The target is an OmpA-like domain-containing protein from Pseudomonadota.

Target sequence: MRVALLAAAFLAASFSSAFAQDDMDRAERELRDAMAPAASQGAVVERVSPDEVRVRMPSDITFDFNRADVKYEFMPRISDLAHTLNRYPAMSVSIVGHADAIGSDEYNRRLSEWRAWSVSEVLAQFGVQQGRMRTSGMGEMAPIASNADEWGRARNRRVEISVRREPVYRDK

Starting minibinder: MIEDVDIDDPEAFLKFMREVLQKLNDGTFEGKSTSDEDWLKLFELYKKRDFKGFKSLLKKVLAAQ

Structure prediction before any mutation:
Amino acid sequence: MRVALLAAAFLAASFSSAFAQDDMDRAERELRDAMAPAASQGAVVERVSPDEVRVRMPSDITFDFNRADVKYEFMPRISDLAHTLNRYPAMSVSIVGHADAIGSDEYNRRLSEWRAWSVSEVLAQFGVQQGRMRTSGMGEMAPIASNADEWGRARNRRVEISVRREPVYRDK
Amino acid sequence: MIEDVDIDDPEAFLKFMREVLQKLNDGTFEGKSTSDEDWLKLFELYKKRDFKGFKSLLKKVLAAQ
Repeated sequence: MRVALLAAAFLAASFSSAFAQDDMDRAERELRDAMAPAASQGAVVERVSPDEVRVRMPSDITFDFNRADVKYEFMPRISDLAHTLNRYPAMSVSIVGHADAIGSDEYNRRLSEWRAWSVSEVLAQFGVQQGRMRTSGMGEMAPIASNADEWGRARNRRVEISVRREPVYRDK
Repeated sequence: MIEDVDIDDPEAFLKFMREVLQKLNDGTFEGKSTSDEDWLKLFELYKKRDFKGFKSLLKKVLAAQ
């Protein structure tokens, strides 16, 4: 009886731990599924830590040139992304816009910040709570590739969405 | 044009705010440009949906040389 109770307690603890990991693992798979139709056009989903998945969306497929409005053709990707985020309401969402080095710093900062905000607005239209989302624009200050050629500049023109599991193990 | 947009119609005023920000970002709105600092202030008011604040600042910006 006492051995069975210890085994039951161990199994319950194991299920709780596995369930917590399963949440982020499941969210990652579902985020990949949401973005899969755009993968050949450069959309990427990465697990960047045990508690964070990052979605990278090329600006060239998300927006028209010089525009902050999300393209009509890309709306299904944002809708599927929002659908996923709504299944995980405790996860926070950080949306950061990025540009290449062409154009003035001020212009690139403004456009990247507005693009991040526009993505948050569309996510909100599909039911993602505004309180979960933070937006910012980095302009050209955080390149992920060389700005010396068009291939690298195209990679730098992006919106990154970080989906994070909030710490659960803190009492107040 | 600014006087023609009903501040008590939230959807119409949001559309107006987006149009203003886009035109200023592209160069000019009603023949006037704006500084980076003032554009960002307008953008913050737009994000907060502070319609009265946006209208007031926009009038000030358009009146400046």

All structures and binding outcomes here are computed predictions, not measurements.

The binder's L21, in helix 1, rests against target W114. Does the L21->K variant bind less well than the starting design, our first reference?

Prediction: Yes, far less well. No reliable binding pose emerges, probably because a charged lysine is costly to bury against the tryptophan.

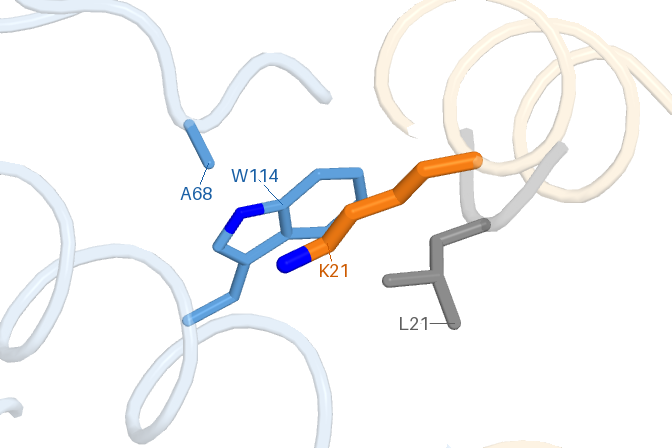
L21->K is overlaid on the earlier pose near target A68 and W114, with the old side chain gray, the new one orange and target residues blue. In every panel, a dashed line is a polar contact in that particular model; a bond that most other predictions lack is treated as absent in the text.

In helix 2, binder D36 touches target E106 and forms salt bridges with R109 and R110. Should D36->Q be avoided?

Prediction: Yes, binding drops sharply. The binder cannot be placed with confidence, suggesting that a neutral amide cannot replace the acid beside these arginines.

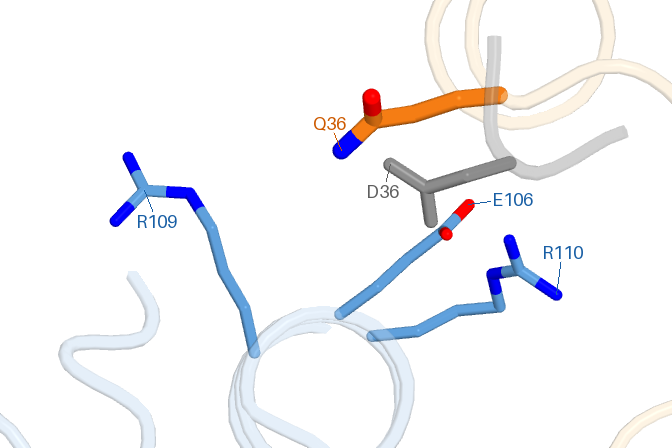
D36->Q is shown with target E106, R109 and R110.

Neither K15 in binder helix 1 nor T34 in the loop touches the target steadily. Would K15->E/T34->V disrupt binding?

Prediction: No, it enhances binding, and this variant becomes the reference. E15 makes no lasting contact and V34 only grazes target R110, so the contacts neither explain the gain nor single out one mutation.

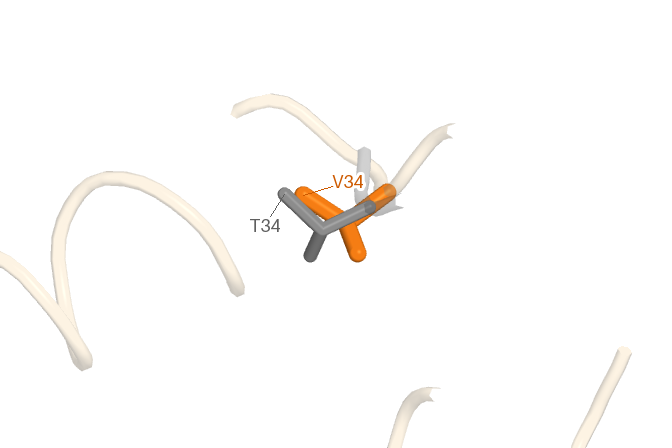
T34->V is shown, with no target residue near enough to draw.

Binder W39, in helix 2, lies against target R110 and W114. Is W39->D enhancing, neutral or detrimental for affinity?

Prediction: Strongly detrimental. D39 forms a salt bridge with target R110, but binder D36 loses its own, and positions 18, 39 and 46 all lose touch with target W114. New bonds to target E121 do not compensate. The large ring likely supports the surrounding packing.

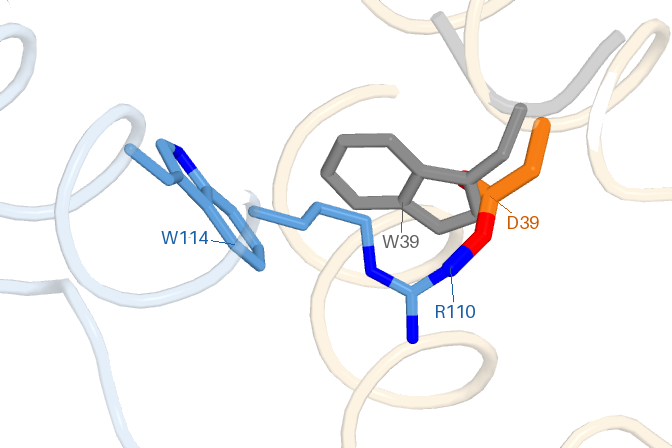
W39->D is shown with target R110 and W114.

In helix 1, binder L24 brushes target R110, while N25 touches target Y107 and hydrogen-bonds to R110. True or false: L24->Q/N25->Q changes binding very little?

Prediction: False; binding deteriorates greatly. No convincing pose remains. Losing leucine may loosen the binder's fold, or glutamine may fit poorly at 25, but the effects cannot be separated.

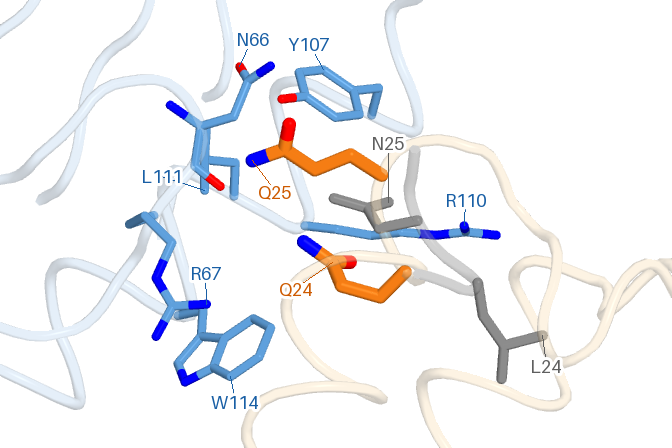
L24->Q/N25->Q is overlaid on the earlier pose near target Y107, R110 and W114.

Binder D36 now sits against the like-charged target E106 and forms a salt bridge with R110. Before D36->Y goes on an order sheet, does it hurt binding?

Prediction: Yes, binding suffers. Y36 touches both residues but loses the salt bridge. Together with the glutamine result, this suggests that negative charge matters here.

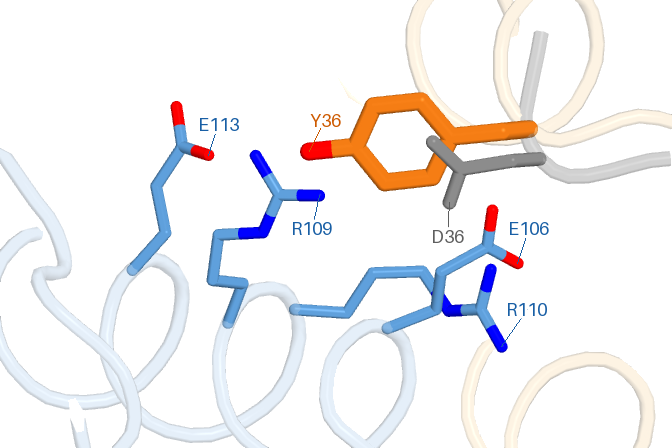
D36->Y is shown with target E106, R109, R110 and E113.

Binder N25 contacts target Y107 and R110, hydrogen-bonding to the latter. Does the N25->P variant bind less well than the reference?

Prediction: Yes, far less well. P25 retains only the packing against R110. Proline also lacks a backbone amide hydrogen and may distort helix 1, so the lost side-chain bond need not be the cause.

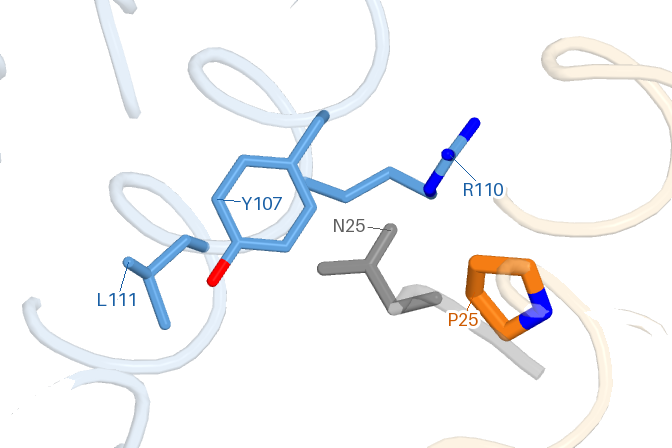
N25->P is shown with target Y107, R110 and L111.

Binder Q22, in helix 1, hydrogen-bonds to the backbone of target N66 and leans on R67 and W114. Should Q22->L be avoided?

Prediction: Not necessarily; it is about neutral, and the reference stays. L22 keeps the packing without the hydrogen bond, and among other shifts, binder E15 pairs with target R67. The bond seems dispensable, or its loss is offset.

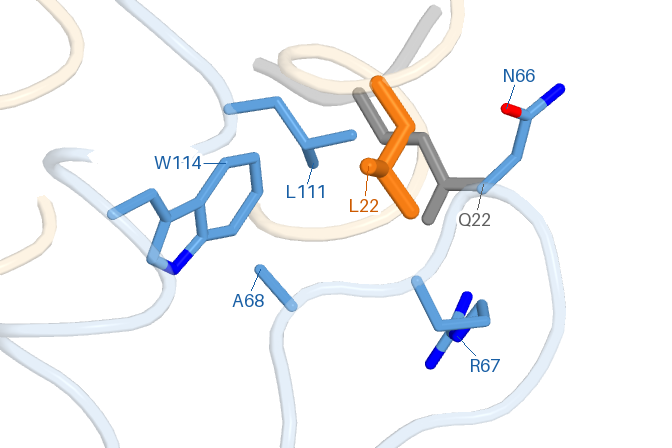
Q22->L is shown near target N66, R67 and W114.

Binder L21 still meets target W114. Would L21->V disrupt binding?

Prediction: Yes, severely. V21 reaches W114, but binder R18 and Y46 lose it, and Q22 loses its bond to target N66. The shorter, beta-branched valine probably changes how the helices sit, so hydrophobicity alone seems insufficient.

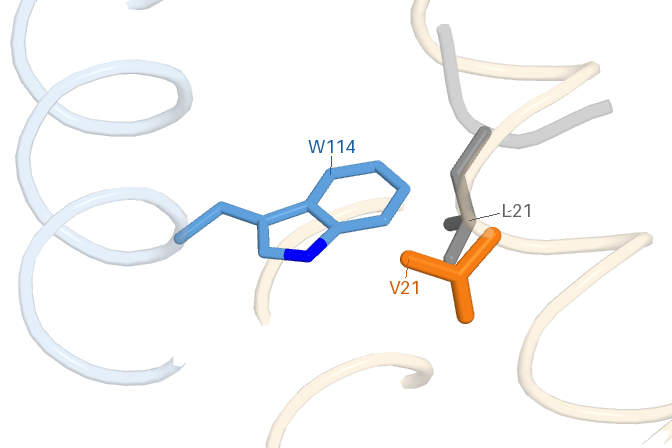
L21->V is shown with target W114.

Binder Y46, in helix 2, touches both target W114 and W117. How would you classify Y46->I for affinity: enhancing, neutral or detrimental?

Prediction: Detrimental. I46 keeps only W117, and binder N25 stops packing against target R110. Isoleucine appears too short to span both tryptophans.

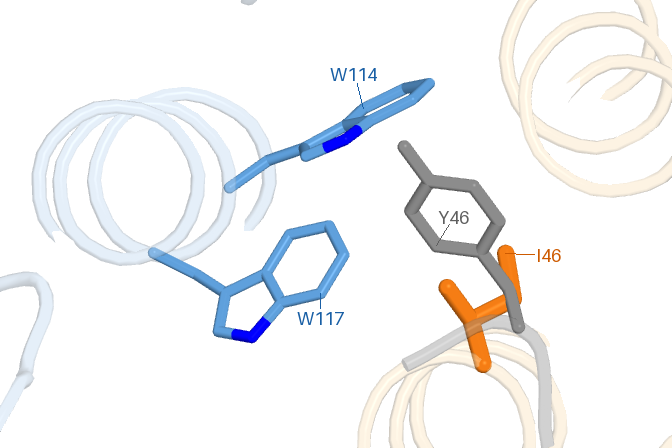
Y46->I is shown with target W114 and W117.

Binder L21 contacts target W114, while S35 in the binder's loop just skims target R110. True or false: L21->F/S35->I leaves binding nearly unchanged?

Prediction: False; binding falls steeply. Both positions keep their contacts, but binder Q22 and W39 lose target W114, and N25 loses its hydrogen bond to target R110. Phenylalanine may crowd its neighbours, though I35 could also contribute.

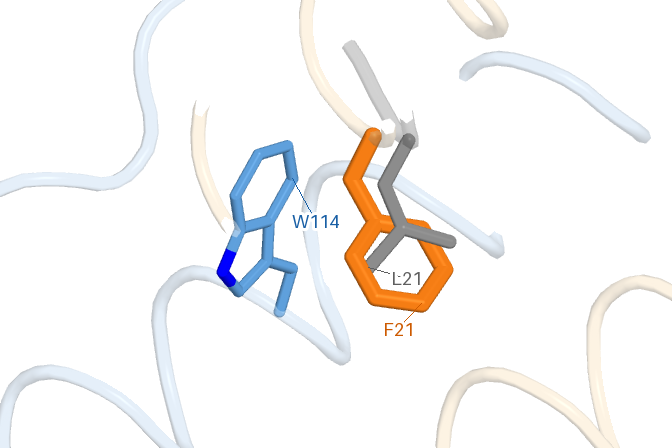
L21->F is shown with target W114.

Binder Q22 contacts target N66, R67 and W114, and binder Y46 spans target W114 and W117. Before you order Q22->E/Y46->L, does it hurt binding?

Prediction: Yes, binding suffers badly. E22 keeps only W114, and L46 only W117. Charged glutamate cannot donate the hydrogen bond to N66, and leucine may fall short as isoleucine did. Each mutation's share is unknown.

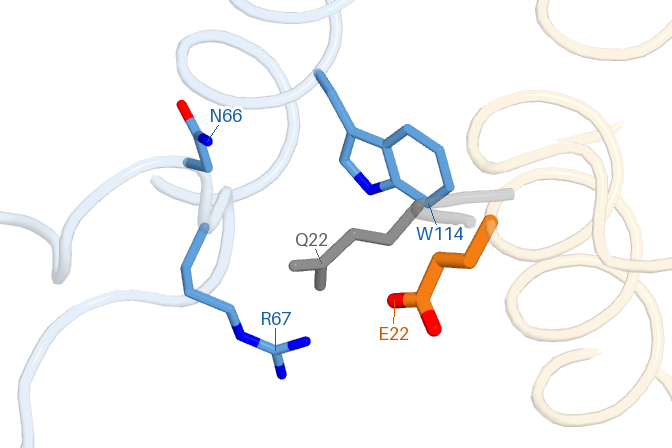
Q22->E is shown with target N66, R67 and W114.

Binder L40, in helix 2, makes only glancing contact with target E113. Does the L40->D variant bind less well than the reference?

Prediction: No, it binds better and becomes the reference, retaining E15 and V34. D40 forms a salt bridge with target R109, which apparently outweighs repulsion from nearby target E106.

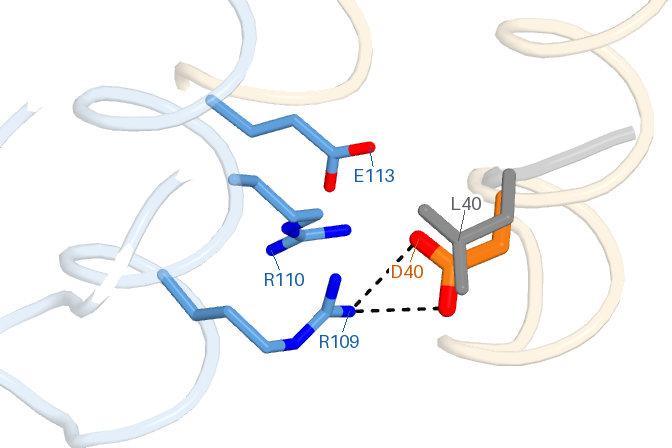
L40->D is shown with target R109, R110 and E113.

In this reference too, binder L21 sits against target W114. Should L21->R be avoided?

Prediction: Yes, binding drops sharply. No dependable pose is found. Arginine can stack on tryptophan, but as with lysine, a long charged chain seems unsuited to this snug spot.

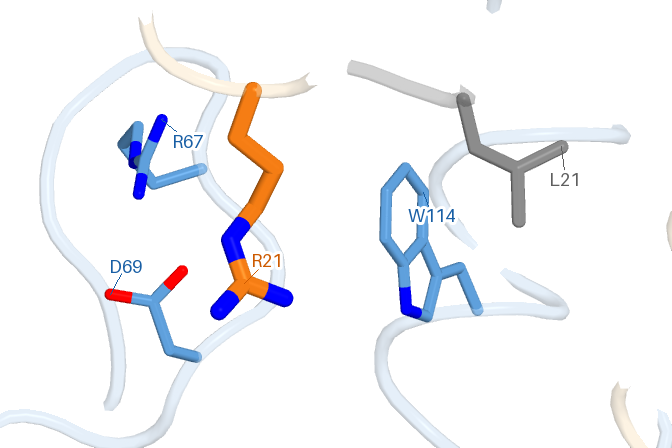
L21->R is overlaid on the earlier pose near target R67, D69 and W114.

Binder L21 touches target W114, while binder N25 touches target Y107 and hydrogen-bonds to R110. Would L21->Y/N25->Q disrupt binding?

Prediction: Yes, severely. The complex has no trustworthy arrangement. Tyrosine may be too bulky at 21, but Q25 also appeared in an earlier unfavorable pair, so neither can be blamed alone.

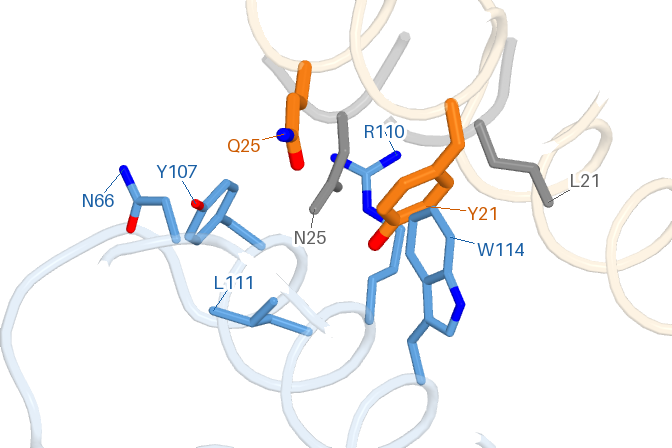
L21->Y/N25->Q is overlaid on the earlier pose near target Y107, R110 and W114.

Binder N25 offers a small polar amide to target Y107 and R110. Is N25->L enhancing, neutral or detrimental for affinity?

Prediction: Enhancing, and the mutation is kept. L25 gives up the hydrogen bond but nestles among target Y107, R110, L111 and W114, while binder D26 gains a hydrogen bond to target N66. Filling this largely nonpolar patch likely repays the lost bond.

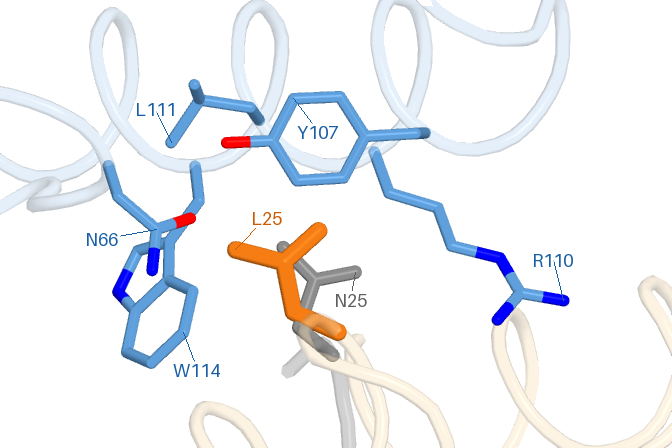
N25->L is shown with target N66, Y107, R110, L111 and W114.

The best design carries K15->E/N25->L/T34->V/L40->D and is predicted to bind far better than the start, with a confidently modelled interface.

Final sequence: MIEDVDIDDPEAFLEFMREVLQKLLDGTFEGKSVSDEDWDKLFELYKKRDFKGFKSLLKKVLAAQ

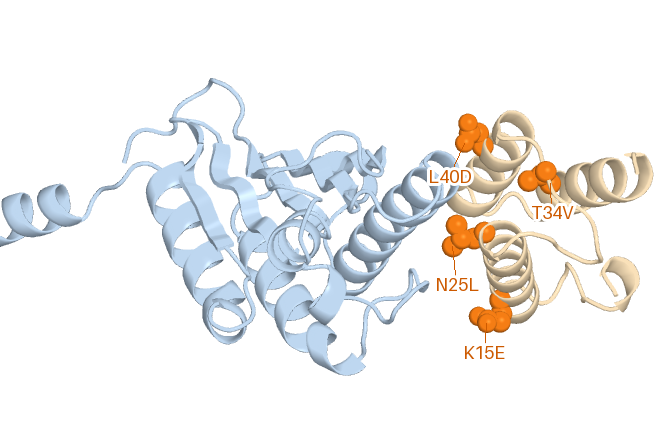
The final complex shows the target in pale blue and the binder in pale orange, with side chains changed from the start as orange spheres.

The predictions favor a binder that surrounds target W114 with well-fitted nonpolar side chains. In helix 1, that means leucine at 21 and at 25, where it also reaches target Y107 and L111. In helix 2, it means aromatic rings at 39 and 46, the latter extending to target W117. Binder F43 shares this surface but is untested, and position 22 accepts glutamine or leucine. Beside this patch, the predictions favor aspartates at binder 36 and 40, paired with target R110 and R109 respectively.

They argue against charged or smaller residues at binder 21, and probably aromatic ones, as well as proline at 25, removing the charge at 36, and replacing the rings at 39 or 46 with smaller side chains.